The target is a single-stranded DNA-binding protein from an unclassified Crossiella, possibly one domain of it: MLGDTMITLIGELVADPELRKTSTGTPVCNFTVTSPRRRYDRDAGCWQAALPLILRCTIWRGQAENFVASLREGDRLIVHGRLRPRTFTTSDGASRTALELEIAECGPSLLHSTAVPAPSHVHDEQDIDVDDDTQGHR
The starting binder is a nanobody, numbered, like the target, straight along its chain: EVQLQASGGGLVQAGGSLRLSCAASRSKHRIVYFGWYRQAPGKQRELVASIVGSHATTYPDSVKGRFAISRDNAENTVYLQMNSLKPEDTAVYYCNTLLDNFEEFWGQGTQVTVSS

The two are predicted to dock like this:
């Protein structure tokens, strides 16, 4: 898509993820990533609290299943994806736009914890390239 | 629209404790953030505690270790436990919330007065 902006951020998972399916059966998970913000106040010689970063994310299909199986509330993660605008109507009828992240890739942060990859349940990933020889190379 | 009802303020001696509460009305959107702010006369409003989800809390140094924010999702209510209160904590305390659609709502505030 022309005009796509890709970002990477590191934060904490706000709640246990839940897997949902669309009406056509497509797996999806919506989740929120947060990171605290603090500002040092030189005049006071101390740290002030600031509104934390809060970003809603959407992850699809097999990666959504892997996400729900792998991460829990409080886990630190790295997310990479496309910023997308979402328009909504406020309770007073005004139209507003927020930014959300459509996940391309993500993973647990290893800064303070370990992780052991396990195979996904992918036998139903559907081999979309059963007869595809257009590449042959890497 | 979310309506916020704050309570629990009052007059207390230095060294004492108060527990503020702030009940939010139900909404079709999930509340992802609660914050407690305070504003003393002649001062700017400042954030004194925040919670994202159920566990991600933040405090400025001025109250860290003395104040504790918590929430009860079943009652849609946030609390601020304030211990070891000092006269400098005297202010009007406000709660606010942020929904998952980024709408923000504020309560009317409750006065906390700490006498020396």
């Amino acid at each position: 898509m022309l005009g796509d902006t890709m970002i990477t951020l590191i934060g904490e998972l706000v709640a246990d993820p839940e897997l949902r399916k669309t009406s056509t059966g497509t797996p999806v998970c919506n989740f929120t990533v947060t990171s605290p913000r603090r500002r040092y106040d030189r005049d006071a010689g101390c740290w002030q609290a600031a509104l934390p970063l809060i970003l809603r994310c959407t992850i699809w299909r097999g990666q959504a299943e892997n996400f729900v199986a792998s991460l829990r509330e409080g886990d630190r993660l790295i997310v990479h994806g496309r910023l997308r605008p979402r328009t909504f109507t406020t309770s007073d009828g005004a139209s507003r736009t927020a930014l959300e992240l459509e996940i391309a890739e993500c993973g647990p942060s290893l800064l303070h914890s370990t992780a052991v990859p396990a195979p996904s349940h992918v036998h139903d990933e559907q081999d979309i390239d059963v007869d595809d020889d257009t590449q042959g190379h890497r | 629209e979310v309506q916020l009802q704050a309570s629990g303020g009052g007059l207390v001696q230095a060294g004492g404790s108060l527990r503020l509460s702030c009940a939010a009305s139900r909404s079709k959107h999930r509340i992802v953030y609660f914050g407690w702010y305070r504003q003393a006369p002649g001062k700017q409003r400042e954030l004194v505690a925040s919670i994202v989800g159920s566990h991600a809390t933040t405090y400025p140094d001025s109250v860290k270790g003395r104040f504790a924010i918590s929430r009860d999702n079943a009652e849609n209510t946030v609390y601020l436990q304030m211990n070891s209160l000092k006269p400098e904590d005297t202010a009007v305390y406000y709660c606010n919330t942020l929904l998952d659609n980024f709408e923000e709502f504020w309560g009317q505030g409750t006065q906390v007065t700490v006498s020396s």
Every structure and every binding effect described here is a computed prediction; none was measured in a laboratory.

Q: The first round makes three mutations, H55N/N101D/E103R. In the starting design, H55 in CDR2 hydrogen-bonds to the target's E73 and packs against E73 and G74. In CDR3, N101 packs on the target's F88, while E103 packs on T90 and hydrogen-bonds to S91, both to its side chain and to its backbone. What happens when all three change?

A: Predicted binding is weaker, by a plain margin, so the starting design remains the incumbent. The model can't place any of the three new side chains reliably, so there are no new contacts to read. A likely factor is E103R, which swaps a negative side chain for a longer, positive one and gives up the glutamate's bonds to S91. The other two mutations may matter as much.

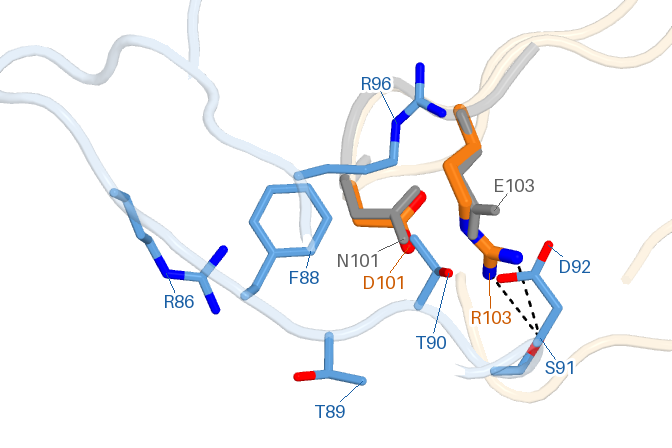
Binder mutations E103R and N101D in orange over the old side chains in gray, with target residues including F88, T90 and S91 in blue. Dashes in these pictures mark polar contacts in a single prediction; the text counts only contacts that most of the models share.

Q: Next comes V52S/Y59W, both in CDR2. V52 packs against the target's V14, T34, P52 and I54, a mostly greasy group. Y59 makes only slight contact with R38 and A49. Does a small polar residue at 52, paired with a larger aromatic at 59, help?

A: The round brings a plain predicted loss, and the incumbent stands. W59 does pack on A49, but S52 now only grazes E12 and T34. The whole pose shifts too: R30, V32 and L98 pick up contacts, while S54 loses its hydrogen bond to E73. The probable reason is that serine is too small and too polar to replace valine against V14, P52 and I54.

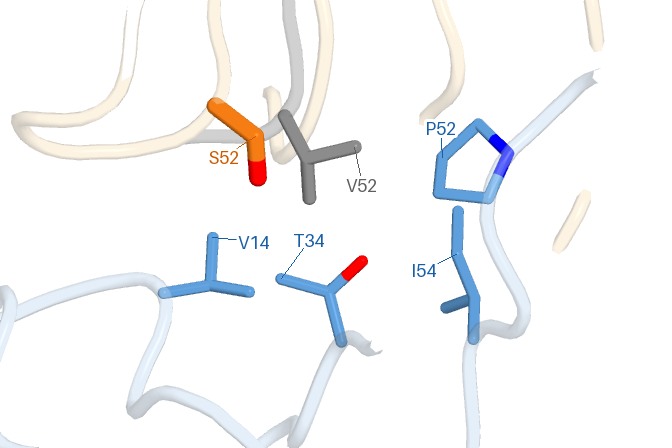
Binder mutation V52S, with the target's V14, T34, P52 and I54.

Q: Now S50T/A56L/F102M. S50 and A56 sit in CDR2, where S50 brushes the target's P52 and A56 brushes E12 and T34. F102, in CDR3, packs on A98. Each mutation changes the size or shape of a side chain without adding charge. What does the trio do?

A: It gives a large predicted gain, and the design carrying T50, L56 and M102 becomes the incumbent. T50 still touches only lightly, now at L51 and P52. L56 packs on E12, and M102 reaches R56 as well as A98. Elsewhere, E1 gains S91, R30 gains A15 and L98 gains I54, while Y33 and V52 both let go of P52. The longer side chains at 56 and 102 may simply cover more of the target, but the three arrive together and none can be given the credit.

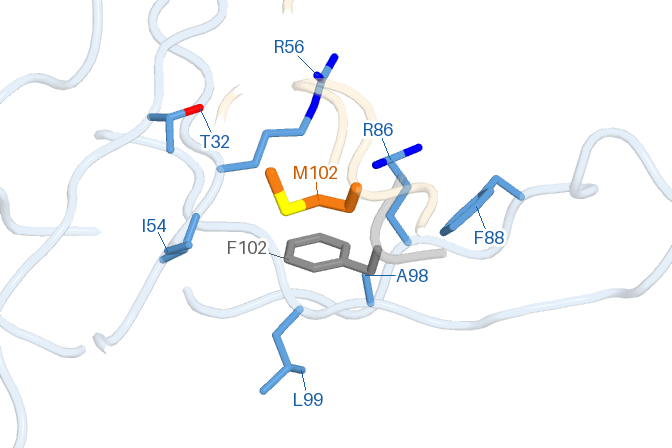
Binder mutation F102M, with target residues including R56, F88 and A98.

Q: Three neighbors in CDR2 change at once: V52T/G53P/S54P. In the incumbent, V52 packs on the target's V14 and T34, G53 lightly touches V14, and S54 hydrogen-bonds to E73. Can two prolines and a threonine hold this stretch?

A: There is a large predicted loss, and the incumbent is unchanged. T52 keeps T34 but drops V14. P53 packs on V14, and P54 packs on E73 and G74, so contact as such isn't lacking. What has gone is the hydrogen bond to E73, which proline's side chain can't make. That is a reasonable suspect, though the round doesn't separate it from the other two changes.

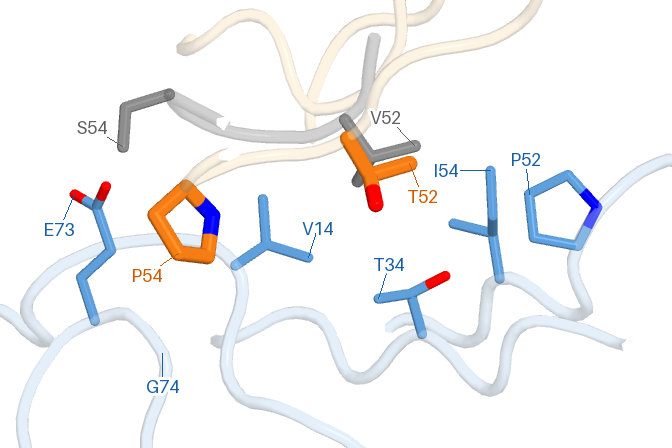
Binder mutations V52T and S54P, with target residues including V14, T34 and E73.

Q: Consider G53L/N101R. G53 in CDR2 has only its slight contact with V14. N101 in CDR3 uses its backbone to hydrogen-bond to the target's R86. Will larger side chains at both places add grip?

A: Predicted binding is much weaker, and the incumbent holds. Yet the contacts look richer: L53 packs on V14 and E73, while R101 keeps the backbone bond to R86 and adds a side-chain hydrogen bond to the backbone of T89. Y33 also regains P52. Nothing in these contacts explains the loss, which is a useful warning against judging a mutation by its new contacts alone.

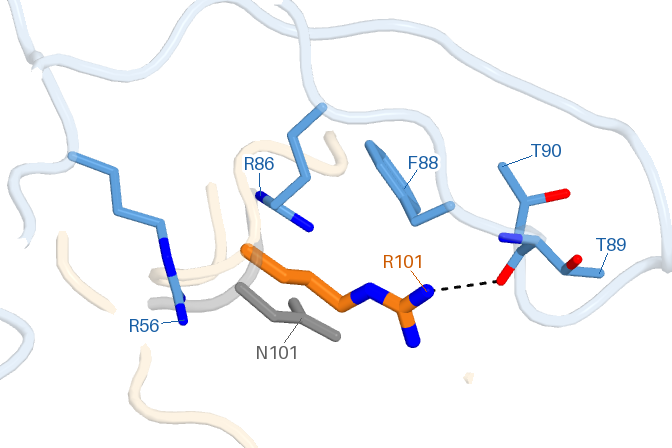
Binder mutation N101R, with target residues including R86, F88 and T89.

Q: What if the side chain at 33 is removed while two CDR2 residues shrink? The mutations are Y33G/T50S/L56T. Y33, in CDR1, packs on the target's L51 and I54. T50 grazes L51 and P52, and L56 packs on E12.

A: The result is a large predicted loss, and the incumbent stays. G33 has no lasting contact with the target, S50 touches what T50 touched, and T56 trades packing on E12 for a hydrogen bond to it. The likeliest cost is at 33, where glycine has no side chain to lay against L51 and I54. The change at 56 may also contribute.

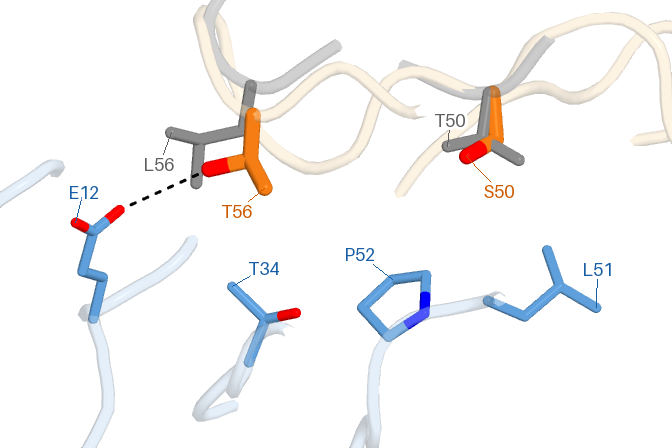
Binder mutations L56T and T50S, with the target's E12, T34, L51 and P52.

Q: The next pair is L56V/M102Y. L56 packs on the target's E12, and M102 packs on R56 and A98. One mutation trims a greasy side chain, and the other brings in an aromatic ring with a hydroxyl. Which way does the balance tip?

A: Toward a plain predicted loss, so L56 and M102 remain. On paper the newcomers do well: V56 packs on E12, T34 and P36, while Y102 packs on R56, F88 and A98 and hydrogen-bonds to the backbone of R56. Other contacts disappear, among them Y33 on L51 and the backbone bond from N101 to R86. Those losses may outweigh the gains, but the contacts don't settle it.

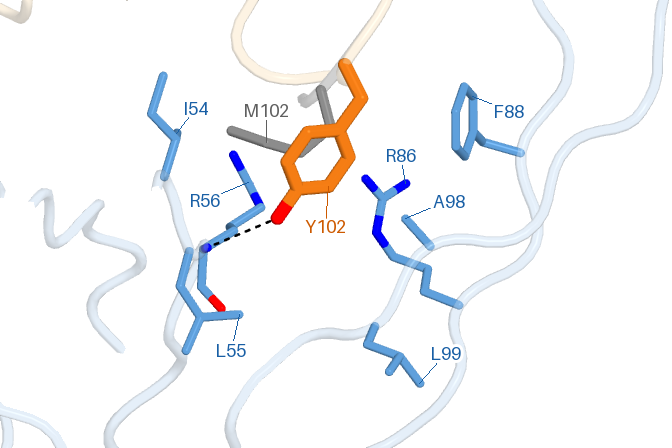
Binder mutation M102Y, with target residues including R56, F88 and A98.

Q: Position 102 changes again, this time with 33: Y33V/M102R. Y33 packs on the target's L51 and I54, and M102 on R56 and A98. Can valine and arginine take over?

A: The predicted loss is large, and the incumbent keeps its place. V33 holds I54 but no longer reaches L51, as expected of a smaller side chain. R102 packs on F88 and A98 and forms a salt bridge with the target's E100, yet the backbone bond from N101 to R86 vanishes, as does E103's packing on F88. A new salt bridge evidently doesn't make up for the rest.

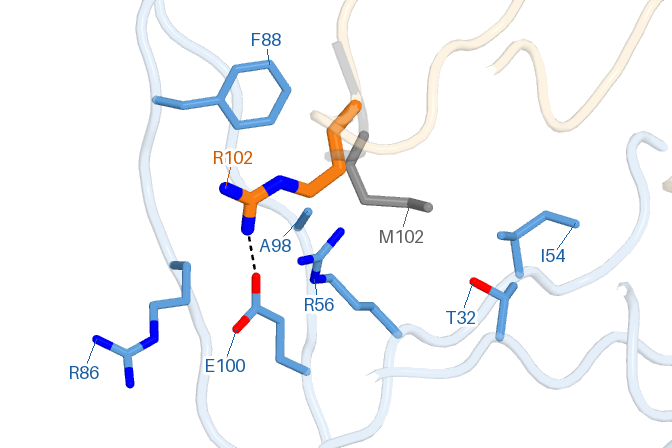
Binder mutation M102R, with target residues including F88, A98 and E100.

Q: How much does the acid at 103 matter? The round is T50S/E103L. T50 brushes the target's L51 and P52. E103 packs on F88 and T90 and hydrogen-bonds to S91, at both its side chain and its backbone.

A: Predicted binding drops sharply, and the incumbent survives. L103 still packs on F88 and T90, so the greasy part of the contact is preserved, but both hydrogen bonds to S91 are gone. Leucine has no polar group with which to make them, and that is the probable reason. T50S, which leaves only a light touch on P52, comes along and can't be ruled out.

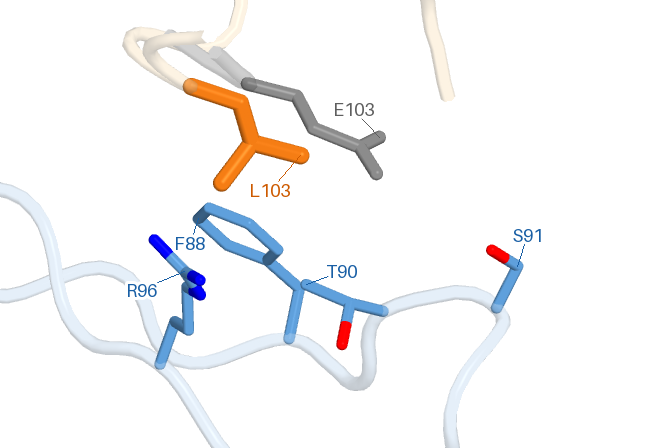
Binder mutation E103L, with the target's F88, T90, S91 and R96.

Q: V32A/G53K/N101G touches three loops. V32 in CDR1 lightly contacts the target's V14, T32 and I54. G53 in CDR2 grazes V14, and N101 in CDR3 makes its backbone hydrogen bond to R86. What follows from a smaller residue, a charged one and a bare glycine?

A: A large predicted loss follows, and the incumbent is kept. The model has no reliable placement for any of the three new residues, so the contacts can't say which one does the damage.

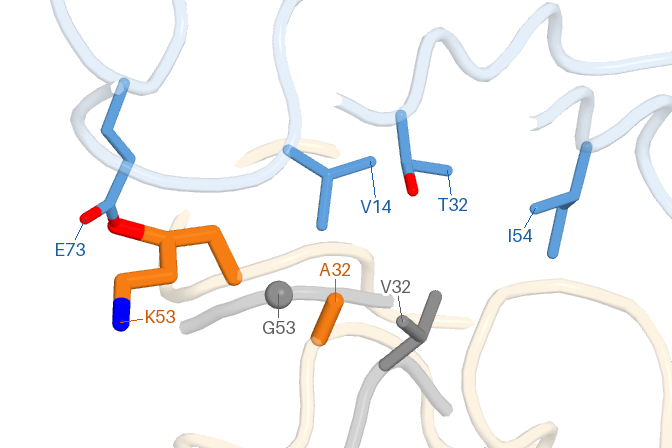
Binder mutations V32A and G53K, with the target's V14, T32, I54 and E73.

Q: Now R30S/H55R/F105S. In CDR1, R30 packs on the target's A15 and forms a salt bridge with E18. In CDR2, H55 hydrogen-bonds to E12. In CDR3, F105 only skims S91. What does it cost, or earn, to move the positive charge from 30 to 55?

A: It comes with a plain predicted loss, and the incumbent remains. S30 and S105 have no lasting contact with the target, and R55 merely brushes E73 and G74. Serine is short and uncharged, so it can't replace the salt bridge to E18. That is the clearest likely cost, though three mutations share the result.

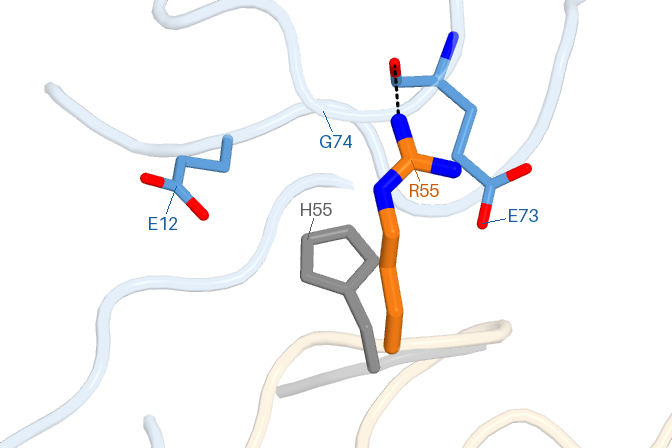
Binder mutation H55R, with the target's E12, E73 and G74.

Q: The pair V32P/E104D follows. V32 has its slight contacts with V14, T32 and I54, while E104 in CDR3 has no lasting contact with the target. Could a proline in CDR1 and a shorter acid in CDR3 settle the loops?

A: Predicted binding is far weaker, and neither mutation is kept. P32 packs on I54, and D104 even gains a salt bridge with the target's R96. But the pose shifts, the backbone bonds from D100 to R56 and from N101 to R86 are lost, and M102 lets go of R56. Proline restricts the backbone, which may be what disturbs the fit.

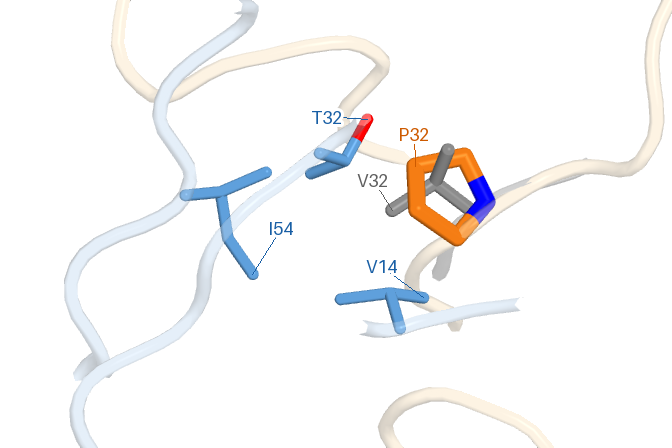
Binder mutation V32P, with the target's V14, T32 and I54.

Q: Y33G/T50S/L56R repeats an earlier trio with one difference: position 56 receives arginine instead of threonine. The incumbent's Y33 packs on L51 and I54, T50 grazes L51 and P52, and L56 packs on E12. Does the charge change the picture?

A: There is still a plain predicted loss against the incumbent, but a smaller one than with threonine. G33 again has no lasting contact, and S50 is as light as before. R56 packs on E12 and forms a salt bridge with it. Since only position 56 differs between the two trios, arginine looks better than threonine here, at least in this weakened setting, probably because its positive charge suits the acidic E12.

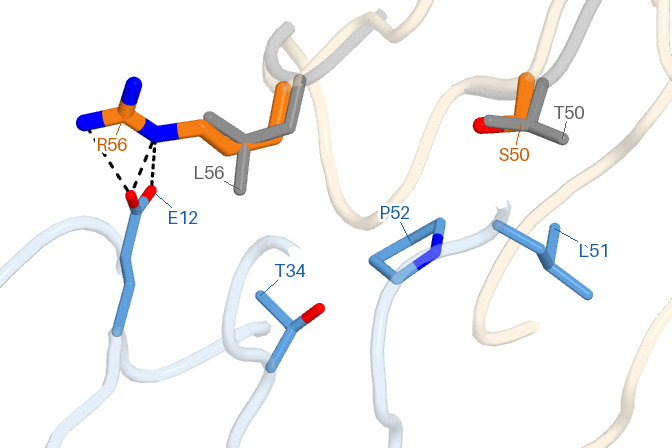
Binder mutations L56R and T50S, with the target's E12, T34, L51 and P52.

Q: In CDR3, L98W/D100E enlarges two side chains. L98 packs on the target's I54, and D100 makes a backbone hydrogen bond to R56. Is bigger better?

A: Not by this prediction, which shows a plain loss; L98 and D100 stay. E100 retains the backbone bond, but W98 only grazes L51 and loses I54, and M102 no longer packs on R56. Y33, L47 and V52 each gain a contact, without rescuing the result. Tryptophan is probably too bulky for leucine's place beside I54.

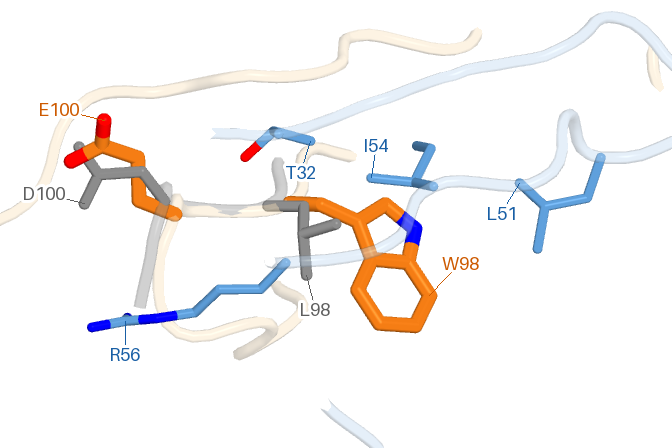
Binder mutations L98W and D100E, with the target's T32, L51, I54 and R56.

Q: What about L56Y/Y59S/E103G? L56 packs on the target's E12, and Y59 barely meets A49. E103 packs on F88 and T90 and bonds to S91 twice.

A: The predicted loss is large, and the incumbent is retained. None of the three new residues has a placement the model trusts. Still, glycine at 103 has no side chain to bond with S91, which fits the losses seen with arginine and leucine there. The parts played by Y56 and S59 stay unknown.

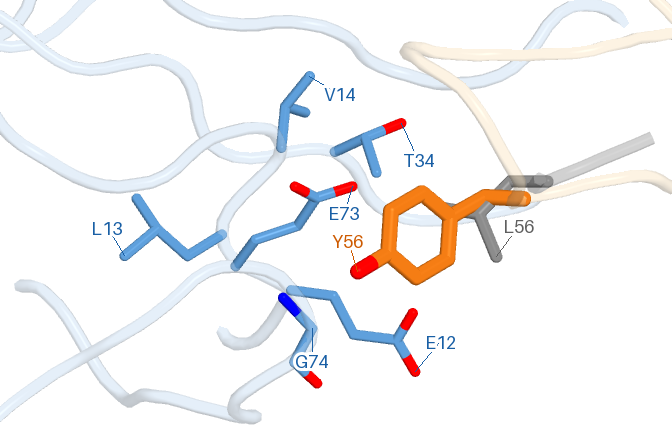
Binder mutation L56Y, with target residues including E12, V14 and T34.

Q: V32I/L56N adds a little grease in CDR1 and polarity in CDR2. V32 has only light contact with the target's V14, T32 and I54, and L56 packs on E12. What is the effect?

A: A plain predicted gain, so the design with I32 and N56 becomes the incumbent, still carrying T50 and M102. I32 now packs on V14 and T32, and N56 both packs on E12 and hydrogen-bonds to it. The added bulk at 32 and the polar match to E12 both look sensible, but the pair can't be split.

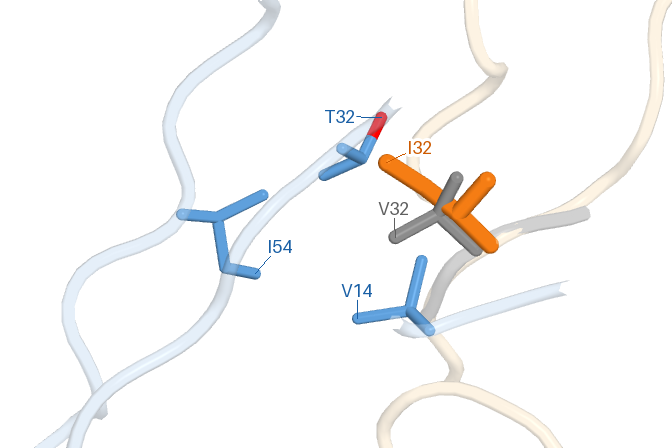
Binder mutation V32I, with the target's V14, T32 and I54.

Q: G53P/Y59W brings back two mutations already seen in other company. G53 lightly touches the target's V14 and E73, and Y59 touches A49. Do they fare differently in the new incumbent?

A: Predicted binding is much weaker, and the incumbent stands. P53 packs on V14, and W59 only brushes Q48 and A49. Meanwhile V52 loses V14 and T34, and S54 loses its backbone hydrogen bond to E73. A rigid proline next to both residues may be pulling them out of place, though W59 is present as well.

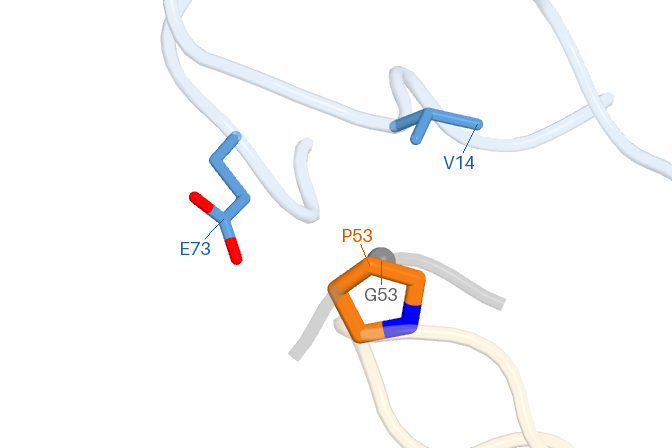
Binder mutation G53P, with the target's V14 and E73.

The overall best is therefore the design with V32I, S50T, A56N and F102M relative to the start, a large predicted gain in all: EVQLQASGGGLVQAGGSLRLSCAASRSKHRIIYFGWYRQAPGKQRELVATIVGSHNTTYPDSVKGRFAISRDNAENTVYLQMNSLKPEDTAVYYCNTLLDNMEEFWGQGTQVTVSS

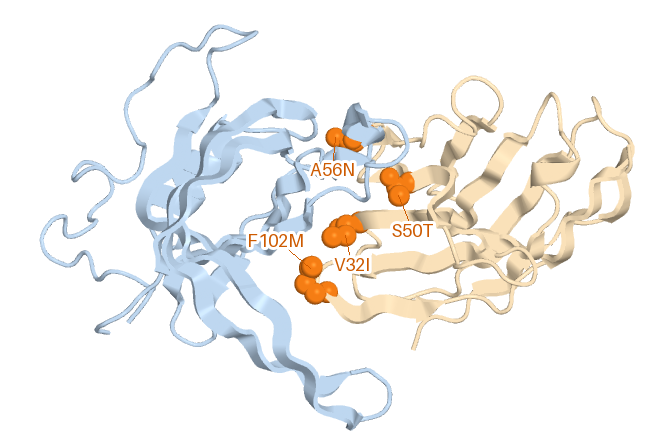
The whole final complex, with the target in pale blue, the binder in pale orange, and the side chains that differ from the start as orange spheres.

What, then, does this target want from a binder? The predictions favor a greasy center with polar and charged contacts around it. Y33, V52 and L98 cover the target's L51, V14, T34 and I54, and call for side chains that are greasy or aromatic and of the right size: the smaller or more polar replacements tried at 33 and 52, and the bulkier one at 98, all come with losses. Isoleucine at 32 belongs to a gain, alanine and proline there to losses.

Around that center, the predictions favor matching the target's acids. R30 pairs with E18, S54 bonds to E73, and position 56 faces E12, where asparagine is part of the best design and arginine outdoes threonine in the one clean comparison. E103 should stay glutamate, since arginine, leucine and glycine there all sit in losing rounds. Methionine at 102 is favored over the tyrosine and arginine tried, and N101 and D100 are best left alone, with their backbone bonds to R86 and R56.

What to avoid is filling G53: proline, leucine and lysine there all accompany large predicted losses. Every round combines mutations, so these are leanings, not proofs, and extra contacts alone are a poor guide.